User: The target is an HNH endonuclease from Bacteroidales.

Target sequence: MAYFIKNLQEGSRPAPIGYSSWIDYWERKTGRNAPKCHKTGCYEFATDGAHVQLEYGWDEWYIVPLCHKCNMQRGQSFVVEGPLVPVNPNNSIRW

Starting nanobody: QVQLQESGGGLVQAGGSLRLSCKASGIIFRNYDFTWYRQAPGKERELVALISINSGTFTVDSVKGRFTISRDNVQNTVYLEMNNLKPEDTAVYYCNAIDVRTLRDYWGQGTQVTVSS

In silico complex, binder last:
């Protein structure tokens, strides 16, 4: 699914205990590999487990694989492909 | 009972135009982002265009400049204006609505677009 998100700031929090990175967290929670940036129209390799919020949604944070260039577009809104993995493990993945 | 009803599909020659409509009922229309997807036979469904609750739009590069998404919050309808149609635009076009607060989504049944050479 496609999601309209905003990239307000880069997450500085380390990945949860037992995960080597936020991309590792995303891959294990979804059962998918993240070889490419999830920004629609971007073909770069994913290097960052970016922390994003849905535009006009609740204040919930999600992880999405992005290339570094796209993750550096702070304060911008853009469209990404799912899945979005919630930082709060009690919340549902947005596939 | 939420319903999304697509219409406006059909057969058209290459270079032609169509306007698809997605009429929504059973929702508070202004709370929804709308997305057009399409699926050709034997292919995965792909994003075409998105329109946000504030009428911000996104279109994929393959249709940029040819397709325009819009919404009418009075008529509770989303449009996809398709110009300069090509045979590769042949697909079933689906409307998807996402409640921006709850993230529940709804699908229409789709409308067939066929572009002949």
């Amino acid at each position: 699914m496609a999601y309209f998100i905003k990239n307000l700031q880069e997450g500085s929090r380390p990945a949860p205990i037992g995960y080597s990175s936020w991309i590792d967290y995303w891959e294990r929670k979804t059962g998918r590999n993240a070889p490419k940036c999830h920004k629609t129209g971007c073909y770069e390799f994913a290097t960052d487990g970016a922390h994003v919020q849905l535009e006009y949604g609740w204040d919930e944070w999600y992880i999405v694989p992005l290339c570094h260039k796209c993750n550096m577009q702070r304060g911008q809104s853009f469209v990404v492909e799912g899945p979005l993995v919630p930082v709060n493990p009690n919340n549902s993945i947005r596939w | 009972q939420v319903q999304l009803q697509e219409s406006g599909g059909g057969l058209v020659q290459a270079g032609g135009s169509l306007r698809l409509s997605c009429k929504a009922s059973g929702i508070i229309f202004r709370n929804y982002d709308f997305t057009w997807y399409r699926q050709a036979p034997g292919k995965e469904r792909e994003l075409v265009a998105l329109i946000s609750i504030n009428s911000g739009t996104f279109t994929v590069d393959s249709v940029k400049g040819r397709f325009t998404i819009s919404r009418d919050n009075v008529q509770n309808t989303v449009y996809l204006e398709m110009n300069n149609l090509k045979p590769e635009d042949t697909a079933v076009y689906y409307c998807n609505a996402i409640d921006v607060r709850t993230l529940r989504d709804y699908w229409g049944q789709g409308t067939q677009v066929t572009v002949s050479s």

Expert: Every structure and binding outcome here comes from prediction, not measurement.

User: Say whether F58I/R101W, numbered sequentially along the nanobody, raises binding.

Expert: It doesn't; it lowers predicted binding. CDR2 loses an aromatic ring, and CDR3 trades a positive charge for a bulky indole. Neither the start nor this variant docks reliably, so contacts can't explain the drop.

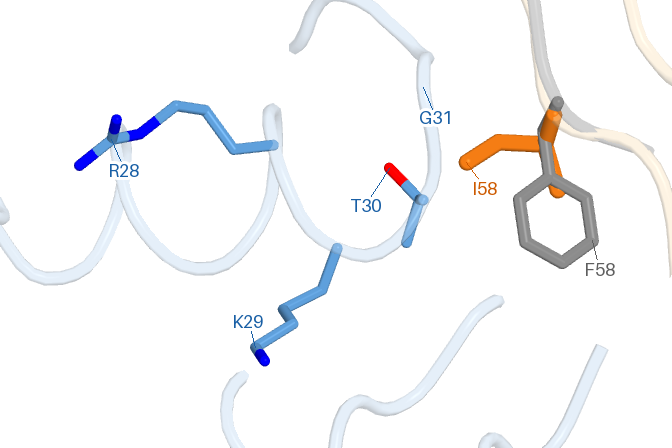
F58I near target Arg28, Lys29 and Thr30, with the old binder overlaid on the new pose, the old side chain gray, the new one orange and target residues blue. The close-ups each come from a single predicted structure, whose polar contacts are dashed; only those that persist from model to model count as bonds in the text.

User: With S52G/L103F, does the binder become less sticky toward the target?

Expert: Yes, it is predicted to be less sticky. Glycine can loosen the CDR2 backbone, while phenylalanine enlarges a hydrophobic side chain in CDR3. The placement stays uncertain, and either swap could be responsible.

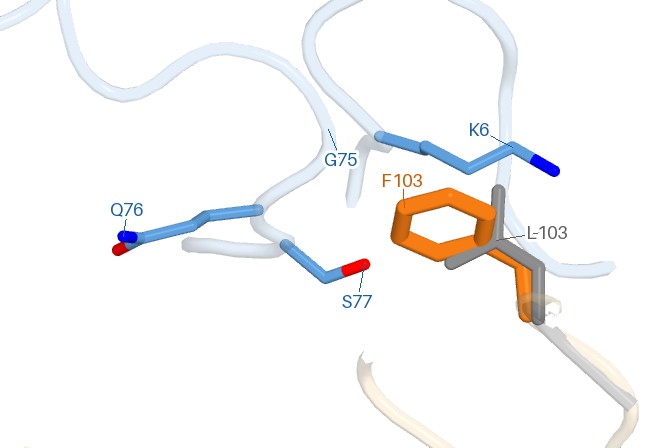
L103F near target Lys6, Gln76 and Ser77, with the old binder overlaid on the new pose.

User: I'm worried N54S might wreck binding. Should I be?

Expert: Yes, binding is predicted to worsen. Serine keeps this CDR2 position polar but shortens its reach. There is no dependable pose to show why that matters.

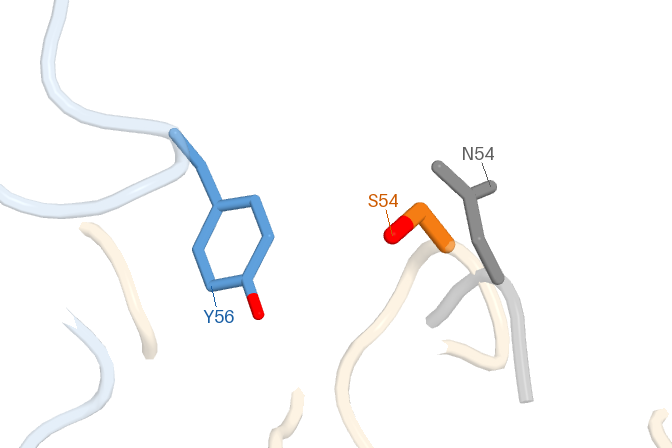
N54S beside target Tyr56.

User: Say whether S52E/I53Y raises binding.

Expert: It doesn't; computed binding falls. These swaps put a negative charge and a large aromatic side by side in CDR2, without giving the nanobody a clear place to sit.

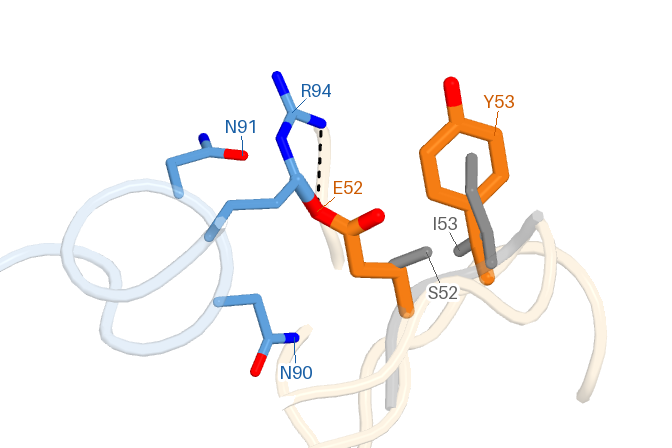
S52E/I53Y near target Asn90, Asn91 and Arg94, with the old binder overlaid on the new pose.

User: Does L103I/R104L make the binder less sticky?

Expert: Yes, less sticky in the prediction. CDR3 gets a beta-branched side chain and exchanges a charge for a hydrocarbon. The loop is greasier, but its docking remains unresolved.

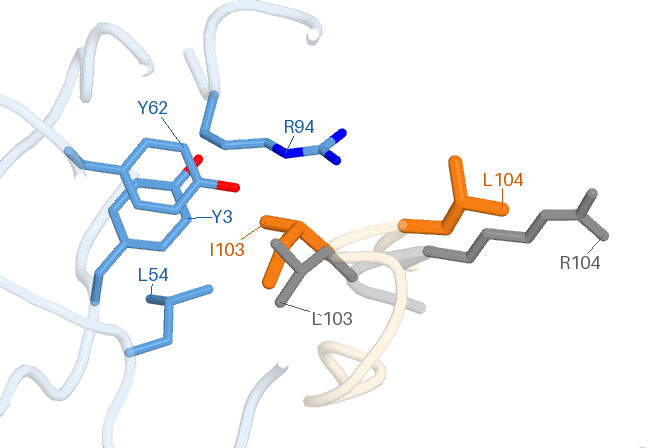
L103I/R104L with target Tyr3, Leu54, Tyr62 and Arg94.

User: Should I worry that D33R hurts binding?

Expert: Yes, binding is expected to weaken. The swap reverses a charge in CDR1 and lengthens the side chain. With the pose in doubt, I can't tie the loss to any target residue.

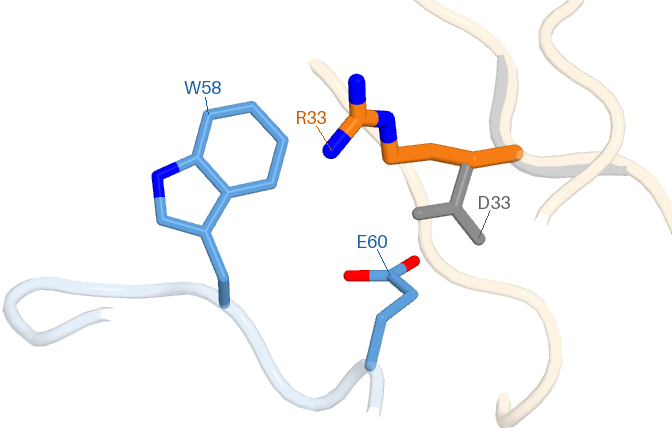
D33R near target Trp58 and Glu60, with the old binder overlaid on the new pose.

User: Say whether S52G/F58N/N96F improves binding.

Expert: It doesn't; modelled binding drops. CDR2 gives up a hydroxyl and trades a ring for an amide, while the base of CDR3 gains a ring. No trustworthy interface emerges, and the effects can't be separated.

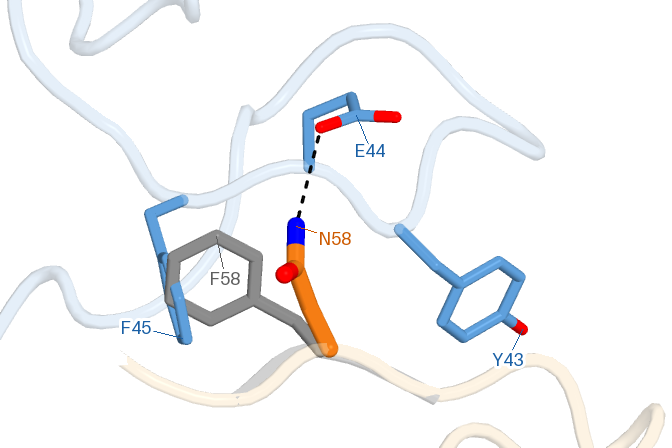
F58N near target Tyr43, Glu44 and Phe45, with the old binder overlaid on the new pose.

User: With S52I/I53W/L103H, is the binder less sticky?

Expert: Yes, predicted binding is weaker. CDR2 gains hydrophobic bulk, and a CDR3 leucine becomes a more polar histidine. Contacts are too uncertain to supply a reason.

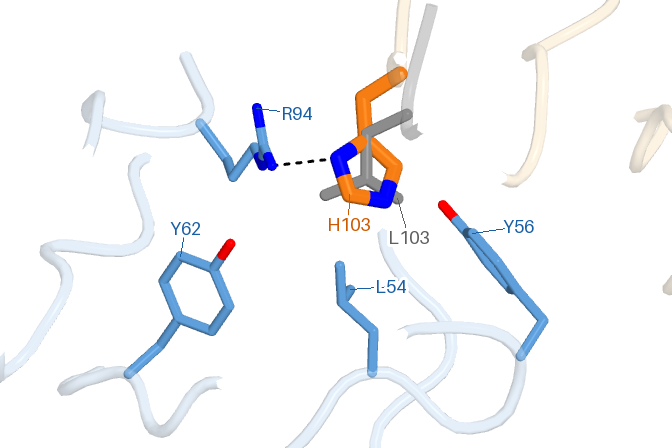
L103H with target Leu54, Tyr56, Tyr62 and Arg94.

User: I'm worried about L103R. Should I be?

Expert: Yes, binding is predicted to worsen. This swap tests binder position 103 alone, and suggests that leucine suits it better than a long, charged side chain, though there is no firm pose to confirm why.

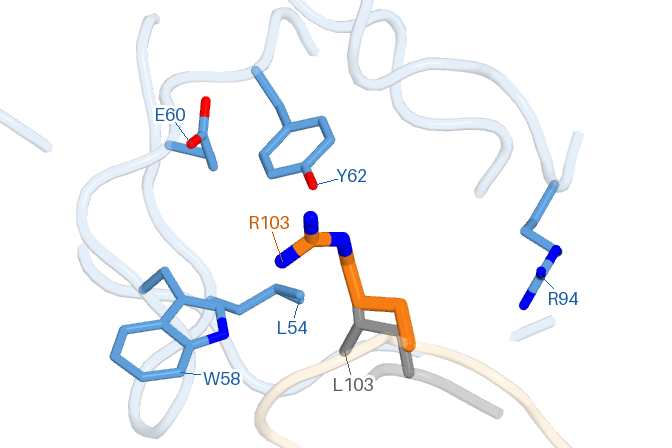
L103R with target Leu54, Trp58, Glu60, Tyr62 and Arg94.

User: Say whether L50N raises binding.

Expert: It doesn't; it lowers computed binding. Asparagine is close to leucine in size but polar, so the cost may be lost hydrophobic surface in CDR2. That inference rests on chemistry alone.

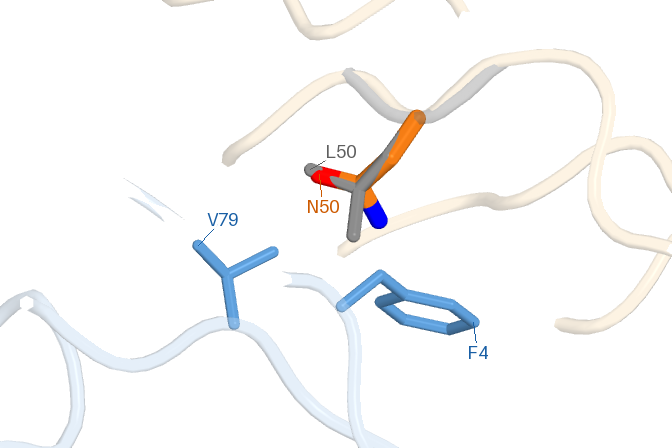
L50N near target Phe4 and Val79, with the old binder overlaid on the new pose.

User: Does the S52K/I53L variant become less sticky?

Expert: Yes, it is expected to be less sticky. CDR2 gains a flexible positive side chain, and its neighbour changes branching. The docking is again too doubtful to interpret, and the starting nanobody remains the current lead.

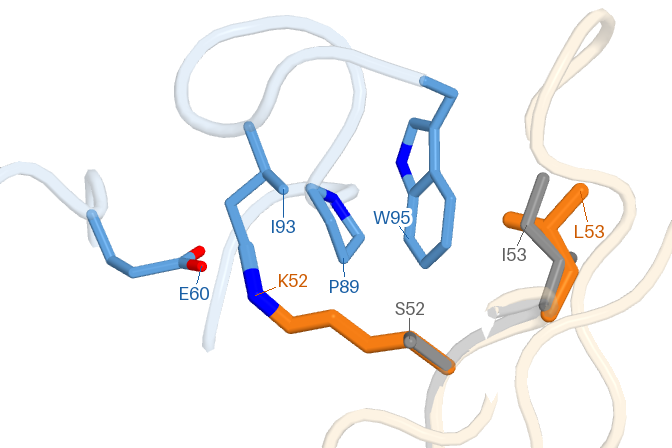
S52K/I53L near target Glu60, Pro89, Ile93 and Trp95, with the old binder overlaid on the new pose.

User: I'm worried D105Y might wreck binding. Should I be?

Expert: No, it is predicted to enhance it. With Asp105 in CDR3 the binder has no settled placement, whereas Tyr105 rests against target Met1. An aromatic face plausibly suits methionine's nonpolar side chain better than a carboxylate does. This variant becomes the current lead.

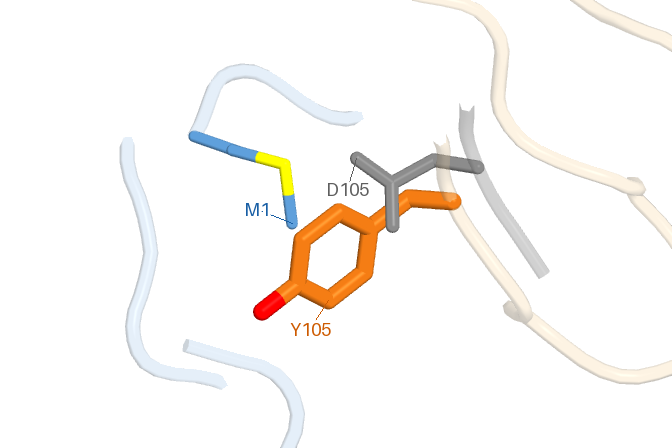
D105Y beside target Met1.

User: Say whether adding I98W/L103Y raises binding.

Expert: It doesn't; predicted binding falls sharply. In the current lead's CDR3, Ile98 sits against target Tyr3, and Leu103 against target Leu54 and Arg94. With both enlarged to aromatics, the nanobody no longer docks convincingly. The rings may be too big for these spots, though neither swap can be blamed individually. Both are dropped.

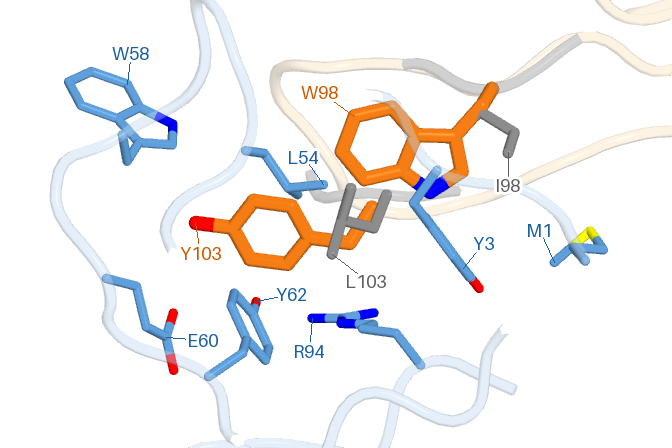
I98W/L103Y near target Met1, Tyr3, Leu54 and Arg94, with the variant overlaid on the earlier design's pose.

User: With N54G, does the binder become less sticky?

Expert: No, it is predicted to become far stickier. Binder Asn54 in CDR2 packs against and hydrogen-bonds to target Tyr56, which Gly54 only grazes. In CDR3, Val100 gains contact with target Gly57, while Thr102 loses a backbone hydrogen bond to target Arg94.

Those contacts alone don't explain so large a gain. Glycine may allow a backbone turn that seats the loops better. That would fit serine's failure here, although N54S is tested without Tyr105. N54G joins D105Y in the current lead.

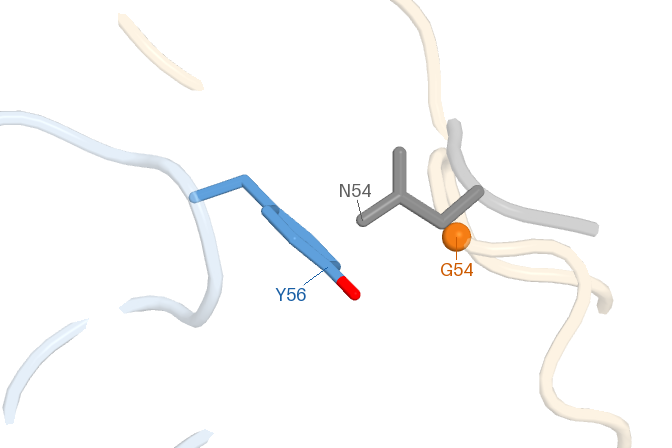
N54G beside target Tyr56.

User: Should I worry that S52N/G56R damages binding?

Expert: No, modelled binding improves. In CDR2, Ser52 touches only target Phe4; Asn52 keeps that contact, reaches target Tyr56 and hydrogen-bonds to target Glu55. Binder Gly56 has no consistent partner, but Arg56 lies against target Phe4 and Ser77 and forms a salt bridge with Glu55. Binder Leu50, Phe58 and Val100 also gain packing on target Ala2, Phe4 and Leu54, respectively.

Giving the target's glutamate a hydrogen-bond donor and an opposite charge probably helps, but the swaps share the credit. Both enter the current lead.

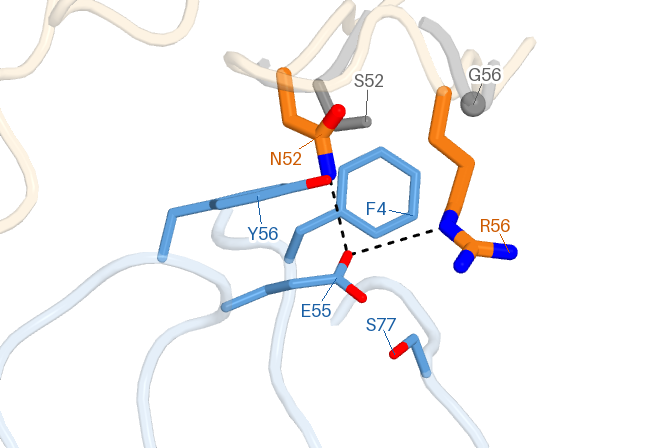
S52N/G56R with target Phe4, Glu55, Tyr56 and Ser77.

User: Say whether I53V/T102A/R104E raises binding.

Expert: It does, according to the prediction. In CDR2, the smaller Val53 keeps isoleucine's contact with target Tyr56. In CDR3, Thr102 and Arg104 have no lasting target contact, while Ala102 and Glu104 each brush target Arg94. Binder Asp99 also gains a backbone hydrogen bond to that arginine.

Turning a positive charge negative may ease the loop's approach to Arg94, although no salt bridge appears and no swap is tested alone. All three are kept.

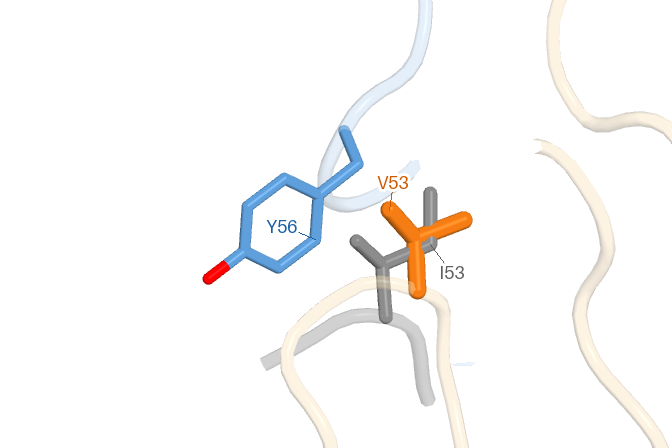
I53V beside target Tyr56.

User: Which design is best overall?

Expert: The one carrying S52N/I53V/N54G/G56R/T102A/R104E/D105Y. It is predicted to bind far better than the start, with a confidently modelled interface.

Its sequence: QVQLQESGGGLVQAGGSLRLSCKASGIIFRNYDFTWYRQAPGKERELVALINVGSRTFTVDSVKGRFTISRDNVQNTVYLEMNNLKPEDTAVYYCNAIDVRALEYYWGQGTQVTVSS

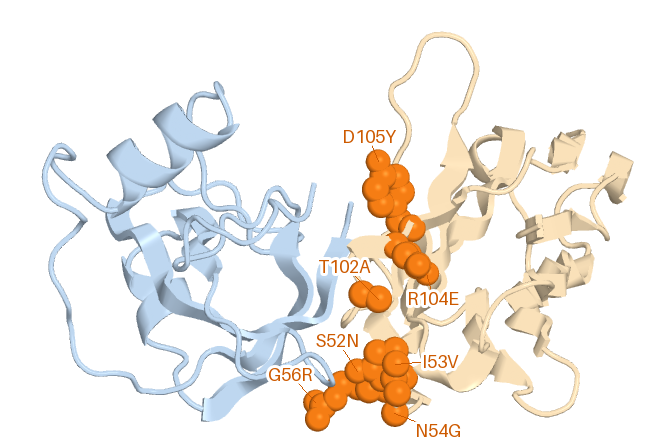
The whole final complex, with the target pale blue, the binder pale orange and side chains that differ from the start as orange spheres.

User: What does this target want from a binder?

Expert: The predictions favor hydrophobic cover for the target's N-terminus. Binder Ile98, Tyr105 and Trp107 meet Met1, Leu47 meets Ala2, and Leu50 spans Ala2 to Phe4. Binder Phe58 packs against target Phe4, Thr40 and Val79, while framework Tyr37 hydrogen-bonds to the backbone of target Ala2.

In CDR2, they favor glycine at 54, a modest aliphatic side chain at 53 against target Tyr56, and a donor and a positive charge, Asn52 and Arg56, for target Glu55.

In CDR3, the favored arrangement relies partly on backbone hydrogen bonds, from Asp99 and Val100 to target Arg94 and from Arg101 to target Trp58. Binder Arg101 also bonds to the backbone of target Tyr56. Aliphatic side chains add packing, Val100 on target Leu54, Tyr56 and Gly57, and Leu103 on target Ser92 and Arg94. A small residue at binder 102 and an acidic one at 104 are supported only in combination with Val53.

The predictions argue against binder Arg33, Asn50, Ser54 and Arg103, each tested alone in the starting nanobody, and strongly against enlarging Ile98 and Leu103 to aromatics together.